The target was a heavy metal-binding domain-containing protein from Neolewinella.

Target sequence: MLTTTVDQLTTHHITQYLGVVSGSSIIGGEERGLLAAALGAAADGIPAPYERLEREARLRAMDHMRQQAELVGGQAIVGLQIKHELLDASRQITLVLALGTAVKLQGW

Its site was a largely helical surface, rich in charged side chains and bordered by a strand and a loop. The binder was an antibody Fv, with heavy (HC) and light (LC) chains each numbered sequentially; residues without a chain label belong to the target.

Starting design: VH: QVQLQQSGAELVKPGASVKLSCKASGYIFIFSEMYWVKQRPGQGLEWIGEIRPQNGYTNFNEKFKSKATLTVDKSSSTAYMQLSSLTSEDSAVYYCTRYNDSFYWGQGTLVTVSA VL: DIQMTQSPASLSVSVGETVTITCRASENDDLFIAWYQQKQGKSPQLLVYADSFLADGVPSRFSGSGSGTQYSLKINSLQSEDFGSYYCQHYFKRPRTFGGGTKLEIK

The predicted pose of the binder on its target:
């Protein structure tokens, strides 16, 4: 599904705005090793293990957002935003949130 | 602590249907997909499909798309898998498993399809 | 669909040996690899997720590695409790396929 950070398309005609769609995922809520891996790798720069966990969580949040867009009849998502929110500093729980607007396109 | 408690063993006749349950506790049920996995005796693991409890969205391995139906009851934090038109090939242990940033497995449910 | 080719299918080894099990993916795409141990009559247990992260409570003699299409689970200094079956899985792309398994037996 076409997903963009811009809120308009020059290459496609938007025929309908279907509303806000979102997806979320959580890092660290049930894995105690996440903090240890992040702290260890932070001593050596941006850690490959943390980057891998963040990438998986971000892709999962976007996948959930696209599922919601499909359920409402969306053909593309515009205005994509990705947010990371610390939910519980003591447990190192991070929310990854994907947001966008589902739309219909002419000729798709 | 995450726990997935599965329903008990089933003995069923060919052509019948069976509905298996997986009760979840120790996490926020609506934030994670519930996966279902098949294992025939002495054989490997097959991913059947998944359901997202928040909105009921499902994905299936094409092999199982006409065999399995996935549902949830949010109020009881319970996932269900119904298997239809049972044959001897459906005799297996069925697991529920939950992913967030780790995998947790139920204890499995043995389904035996008797001739 | 992405297929996981796991090798070897079985291995007969002694306590104290070092073992490497491999999985090859048929495609190099958003792969995230988990490894599971399954003892006879029990459900699978997670050992490794996201290619190289050790699950909570798993002994440090287990390690996962790999990138692209090639992934490995290494078990250093095998213990008697390590015998059983091992499976890899890619778990982001659908269908979320498992490797064929490796049965690790005492020699």
């Amino acid at each position: 599904m076409l997903t963009t950070t811009v809120d308009q398309l020059t290459t496609h005609h938007i025929t309908q705005y279907l509303g806000v769609v979102s997806g979320s995922s959580i890092i660290g809520g049930e894995e105690r090793g996440l903090l240890a891996a992040a702290l260890g790798a932070a001593a050596d720069g941006i850690p490959a293990p943390y980057e891998r966990l963040e990438r998986e969580a971000r892709l999962r949040a976007m996948d959930h957002m696209r599922q919601q867009a499909e359920l409402v009849g969306g053909q593309a998502i515009v205005g994509l935003q990705i947010k990371h929110e610390l939910l519980d500093a003591s447990r190192q729980i991070t929310l990854v949130l994907a947001l966008g607007t589902a739309v219909k396109l002419q000729g798709w | 602590q995450v726990q997935l408690q599965q329903s008990g063993a089933e003995l069923v006749k060919p052509g019948a249907s069976v509905k298996l349950s997986c009760k979840a506790s120790g996490y926020i049920f609506i934030f994670s997909e519930m996966y279902w996995v098949k294992q025939r005796p002495g054989q490997g693991l097959e991913w059947i499909g998944e359901i997202r409890p928040q909105n009921g969205y499902t994905n299936f391995n094409e092999k199982f798309k006409s065999k399995a139906t996935l549902t949830v009851d949010k109020s009881s934090s319970t996932a269900y898998m119904q298997l239809s038109s049972l044959t001897s090939e459906d005799s297996a242990v069925y697991y529920c498993t939950r992913y967030n940033d780790s995998f947790y497995w139920g204890q499995g449910t043995l389904v035996t399809v008797s001739a | 669909d992405i297929q996981m080719t796991q090798s070897p299918a079985s291995l007969s080894v002694s306590v104290g040996e070092t073992v490497t099990i491999t999985c090859r993916a048929s495609e190099n795409d958003d792969l995230f690899i988990a490894w599971y141990q399954q003892k006879q009559g029990k459900s699978p247990q997670l050992l490794v997720y996201a290619d190289s992260f050790l699950a909570d409570g798993v002994p440090s003699r287990f390690s996962g590695s790999g990138s692209g299409t090639q992934y490995s689970l290494k078990i250093n200094s095998l213990q008697s409790e390590d015998f059983g079956s091992y499976y890899c899985q890619h778990y982001f792309k659908r269908p979320r396929t498992f490797g064929g398994g490796t049965k690790l037996e005492i020699k």

At the outset, the LC mainly faced the helix from P49 to D63, while the HC spanned E56 to L71 and reached the acidic loop at E30 and E31. All structures and binding outcomes here were predictions, untested by experiment.

The first mutant combined HC Y27S with LC D56Y, replacing a tyrosine that grazed E30 and an aspartate that grazed E31 and R32. Predicted affinity was essentially unchanged, and the starting sequence remained the working design. HC S27 made a backbone hydrogen bond to E30, while LC Y56 only brushed E31, suggesting that both positions were peripheral.

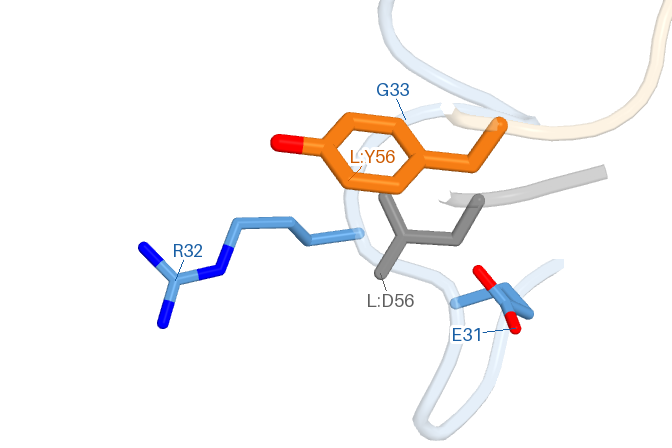
LC D56Y is shown with the old side chain in gray, the new one in orange, and target residues E31, R32 and G33 in blue. These views use one predicted model apiece and draw its polar contacts as dashes; only those that persist from model to model count as bonds in the text.

LC A50Y enlarged a residue in slight contact with R52 and L53. The replacement was predicted to destabilize the complex. The ring packed against L53 and E56, but the binder shifted, and HC N55 and HC Y57 lost contact with L71 and E70, respectively. There was probably too little room for tyrosine in the original pose.

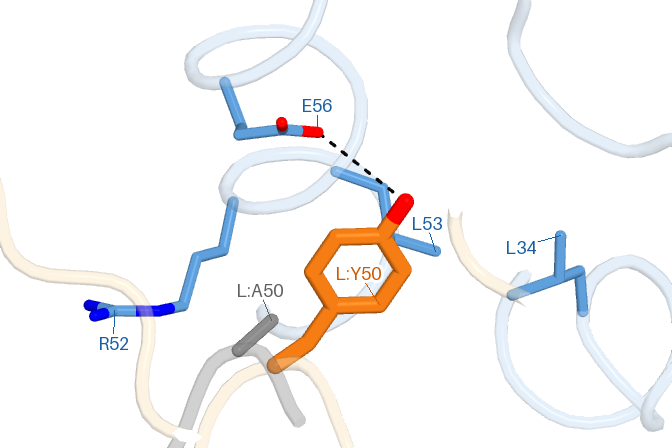
LC A50Y is shown with L34, R52, L53 and E56.

In LC F32E/A55K, the original phenylalanine lay against R52, R55, E56 and L59, whereas the alanine scarcely reached E31. Predicted affinity decreased sharply, and the binder could not be placed reliably. Exchanging a well-packed ring for a negative charge beside E56 was a plausible cause, although neither replacement was tested alone.

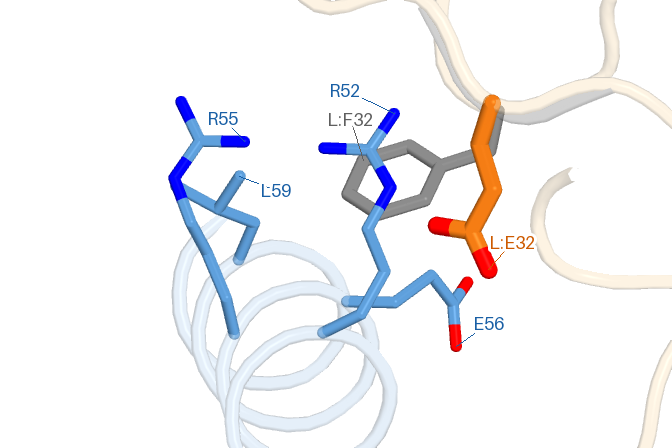
LC F32E is overlaid on the earlier pose, with R52, R55, E56 and L59.

LC D30L removed an aspartate that formed a salt bridge with R55. Predicted affinity decreased. Leucine made only glancing contact with R55 and L59, and HC N55 and HC Y57 again lost contacts at the far end of the helix. A hydrophobic side chain may have been poorly suited to this polar edge.

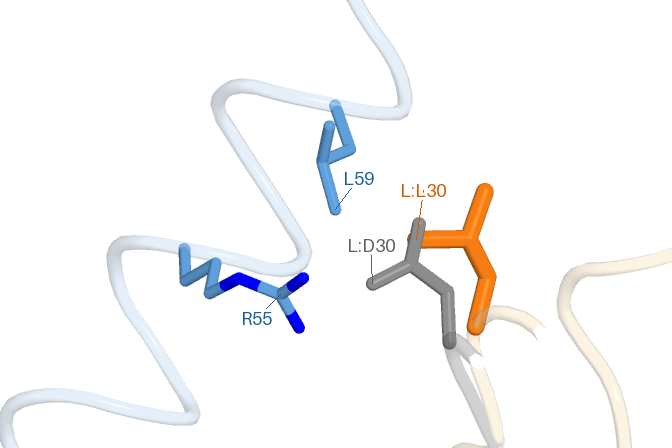
LC D30L appears beside R55 and L59.

LC D56Y was then made alone, at the fringe of E31 and R32. The predicted stability of the complex held steady. Tyrosine touched the same residues as faintly as aspartate had, so its ring apparently found nothing to pack against.

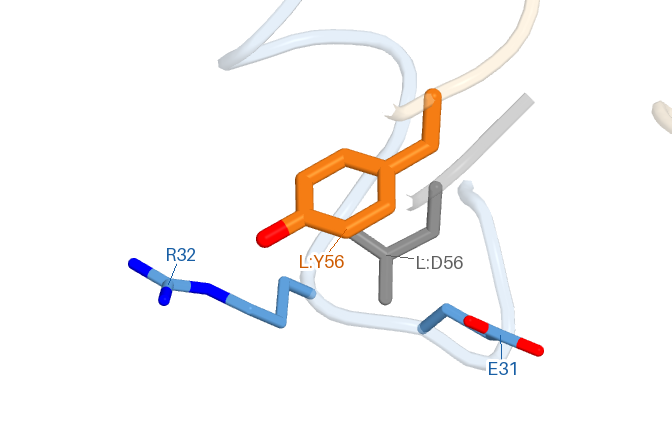
LC D56Y is shown with E31 and R32.

LC L31N altered a residue whose backbone hydrogen-bonded to R52. It had little effect on predicted affinity. The pose shifted, and that bond and some HC contacts disappeared, but R52 now bonded to the LC A50 backbone and packed against LC F53, perhaps in compensation.

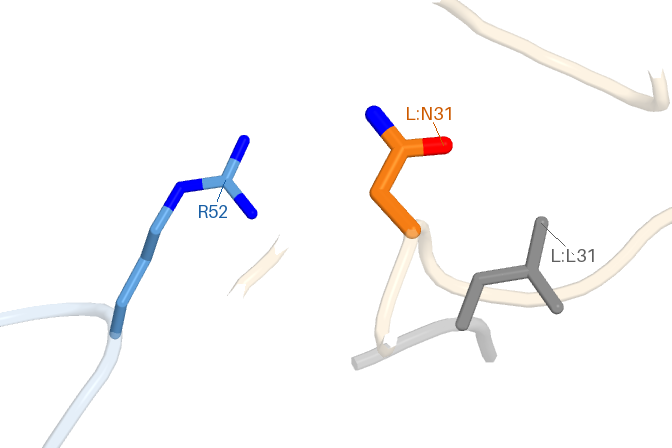
LC L31N appears beside R52.

HC S102T added a methyl group to a serine that touched and hydrogen-bonded to E31. The replacement was predicted to be neutral. Threonine kept the packing without the bond, implying that the bond contributed little.

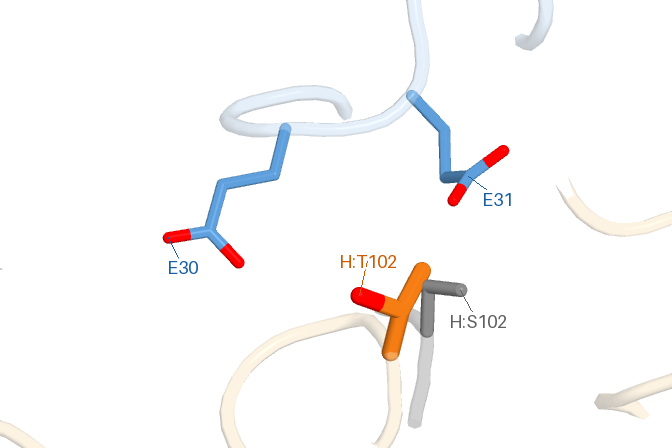
HC S102T is shown with E30 and E31.

HC Y57I/D101S changed both ends of the HC interface. The tyrosine had packed against Q67, E70 and L71 and hydrogen-bonded to E70; the aspartate had bonded to the G28 backbone, close to the like charge of E30. Predicted affinity stayed level. Isoleucine retained packing with Q67 and L71, and serine hydrogen-bonded to E56 and R60. Relief of repulsion may have offset the lost contacts, but the effects could not be separated.

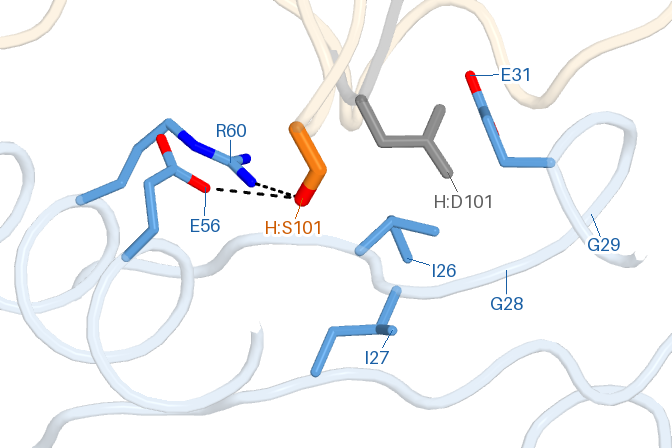
HC D101S is shown with I26 to G29, E31, E56 and R60.

The next mutant paired HC N59D, at a position skimming Q67, with LC D30S, at the salt bridge to R55. The complex was predicted to be about as stable as before. Neither new residue kept a steady contact with the target. The bridge thus seemed dispensable, at least in this pairing, and its loss alone probably did not explain the leucine result.

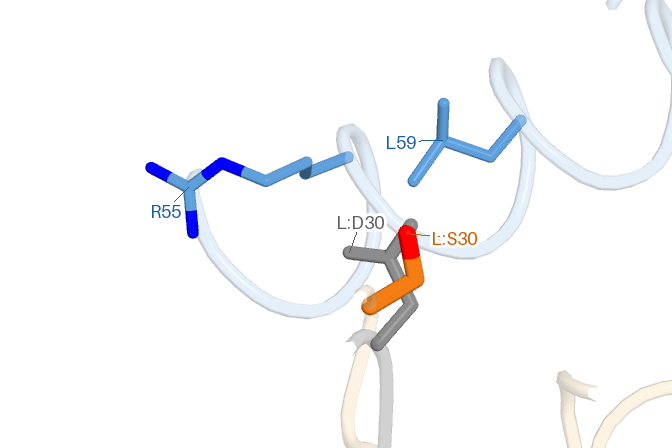
LC D30S appears beside R55 and L59.

HC Y99Q replaced a tyrosine that lay against E56 and R60 and hydrogen-bonded to E56. Predicted affinity hardly moved. Glutamine made no lasting target contact, but LC Y91 gained a hydrogen bond to E56, possibly covering the loss.

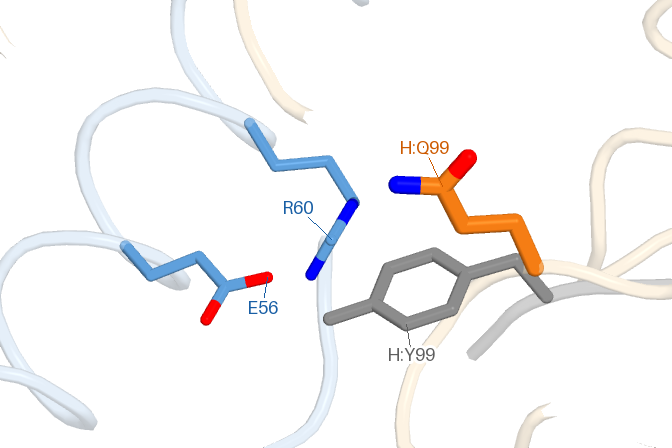
HC Y99Q is shown with E56 and R60.

HC S102N revisited the serine bonded to E31. No appreciable change in stability was predicted. Asparagine did not engage the target, and LC Y49 also lost its packing against E31, further suggesting that these loop contacts mattered little.

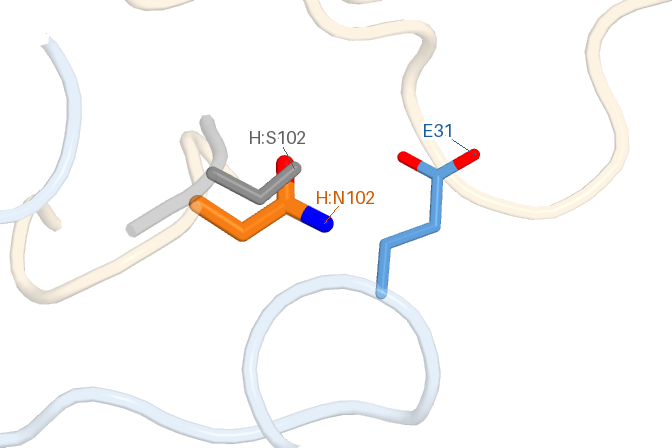
HC S102N appears beside E31.

HC Y99N with LC A55S exchanged the tyrosine on E56 and R60 and the alanine bordering E31. Predicted affinity was comparable to that of the working design. Asparagine just reached R60, and serine had no steady partner on the target. Once more LC Y91 bonded to E56, and it may have stood in for the missing tyrosine.

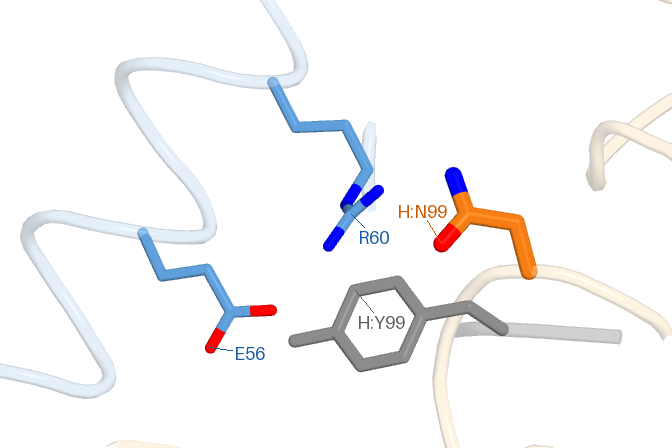
HC Y99N is shown with E56 and R60.

LC D51F put an aromatic ring in place of the aspartate salt-bridged to R52. It was predicted to destabilize the complex severely, and no dependable binding arrangement emerged. With LC L31 and LC F32 also gathered around R52, the arginine may have needed a countercharge to sit within the interface, although the added bulk could also have been responsible.

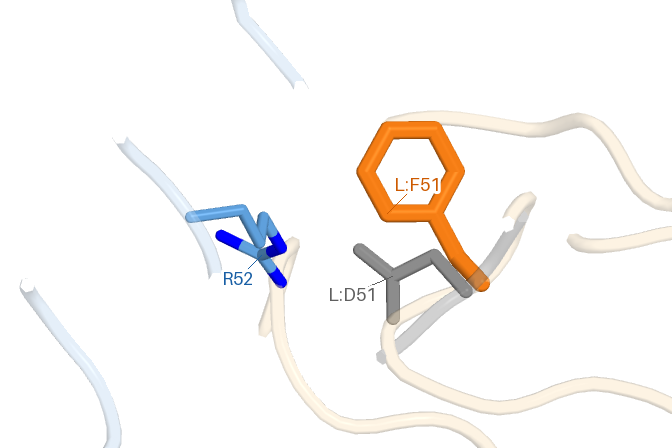
LC D51F is overlaid on the earlier pose, beside R52.

HC Y104N shortened a side chain in marginal contact with E30 and E31. Predicted affinity remained similar. Asparagine had no persistent target contact; HC Y99 and HC N100 lost hydrogen bonds to E56 and R60, respectively, while LC Y91 gained one to E56. This polar network appeared able to rearrange at little cost.

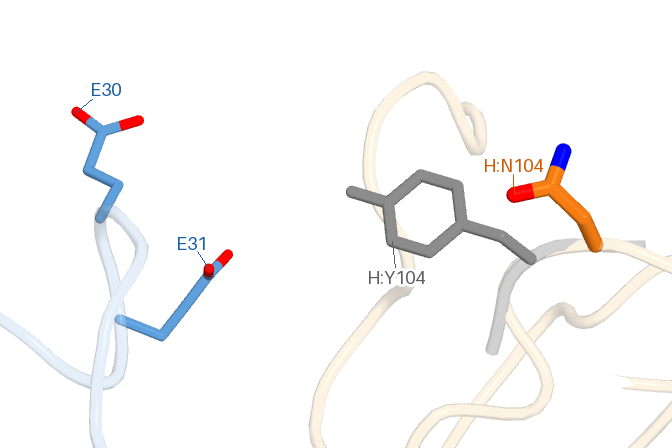
HC Y104N is shown with E30 and E31.

HC R52Y replaced an arginine resting against H64. Predicted affinity increased, and this mutant became the working design. Tyrosine both packed against H64 and hydrogen-bonded to it. Elsewhere, HC N55 bonded to Q67, HC N100 bonded to the I26 backbone, and HC F31 packed against I26. A neutral aromatic ring with a hydroxyl probably complemented the histidine better than a flexible cation had.

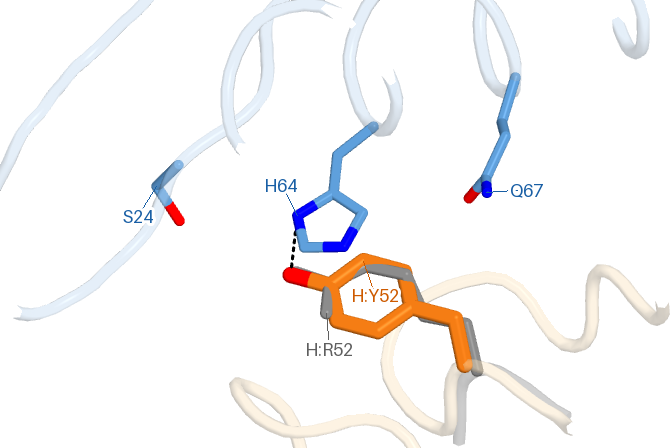
HC R52Y is shown with S24, H64 and Q67.

On that background, HC N100Q lengthened a residue that packed against I26, hydrogen-bonded to the I26 backbone, and used its own backbone to bond to R60. Predicted stability was much the same, and the replacement was not kept. Only the R60 bond survived, so this residue's contacts with I26 seemed unlikely to account for the preceding gain.

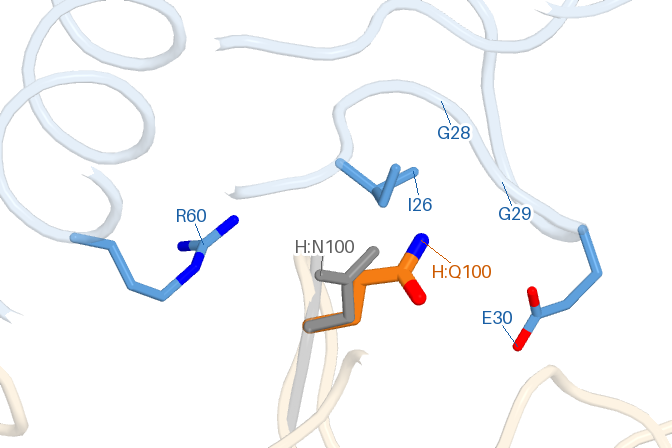
HC N100Q appears with I26, G28, G29, E30 and R60.

HC E33D/D101S altered two acidic residues. The glutamate had touched and hydrogen-bonded to H64 while lying near D63; the aspartate bonded to the G28 backbone and, in this background, lay near E31. The pair was predicted to stabilize the complex and was carried into the working design. The shorter HC D33 kept the H64 bond without approaching D63, and HC S101 bonded to R60 and the I26 backbone, which HC N100 released. Reduced repulsion between like charges was a likely reason, although neither replacement could be credited individually.

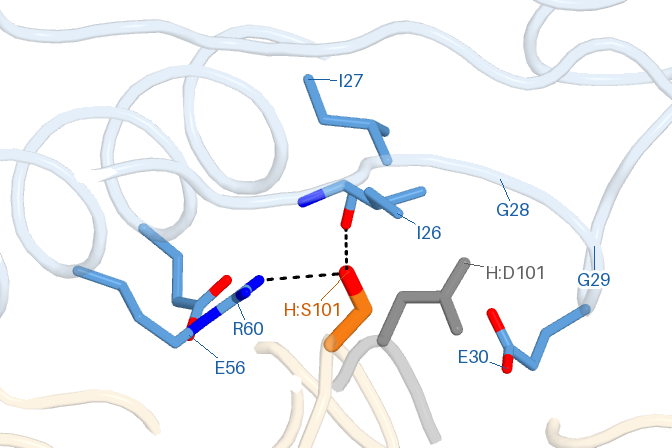
HC D101S is shown with I26 to E30, E56 and R60.

HC Y99I introduced a branched aliphatic side chain where tyrosine still packed against E56 and R60 and bonded to E56. Predicted affinity decreased, so tyrosine was retained. Isoleucine made no steady target contact, and although LC Y91 again bonded to E56, HC S101 lost its bond to R60 and gained one to E31. Glutamine and asparagine had been tolerated earlier, so the penalty might have reflected a nonpolar branch among charged groups, the changed background, or both.

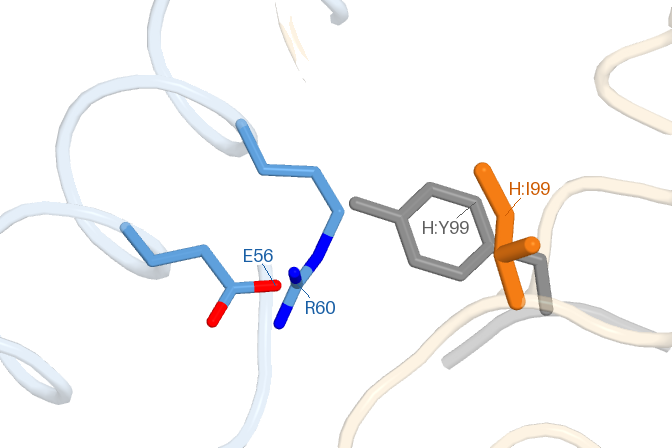
HC Y99I is shown with E56 and R60.

The best design overall carried HC E33D/R52Y/D101S and an unchanged LC. Its predicted affinity exceeded that of the starting design, and its interface was modelled with moderate confidence.

Final design: VH: QVQLQQSGAELVKPGASVKLSCKASGYIFIFSDMYWVKQRPGQGLEWIGEIYPQNGYTNFNEKFKSKATLTVDKSSSTAYMQLSSLTSEDSAVYYCTRYNSSFYWGQGTLVTVSA VL: DIQMTQSPASLSVSVGETVTITCRASENDDLFIAWYQQKQGKSPQLLVYADSFLADGVPSRFSGSGSGTQYSLKINSLQSEDFGSYYCQHYFKRPRTFGGGTKLEIK

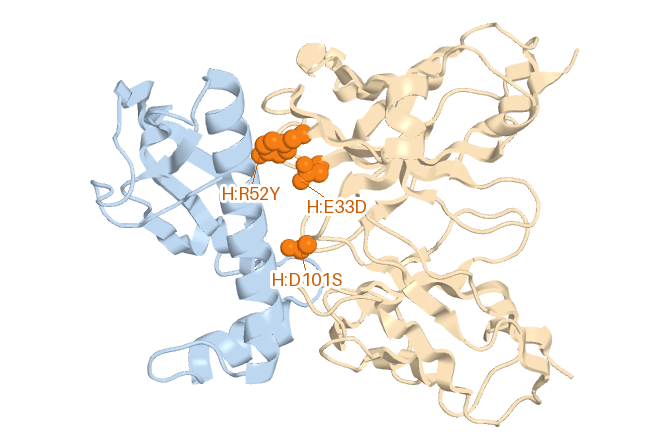
The whole final complex is shown with the target in pale blue, the binder in pale orange, and side chains that differ from the start as orange spheres.

Against this target, the predictions favored an acidic residue at LC 51 to pair with R52 and, less certainly, an aromatic ring at LC 32 across R52, R55, E56 and L59. They favored tyrosine at HC 52 against H64, along with the combination of a short aspartate at HC 33 and a neutral serine at HC 101, which preserved hydrogen bonding while keeping negative charge away from D63 and the acidic loop. Tyrosine suited HC 99, though polar amides were tolerated there in the starting background. The changes to avoid were bulk at LC 50, hydrophobic replacements at LC 30 or LC 51, isoleucine at HC 99, and the LC F32E/A55K pair. Peripheral positions facing E30 and E31, including HC 102, HC 104 and LC 56, accepted replacement but offered no predicted gain.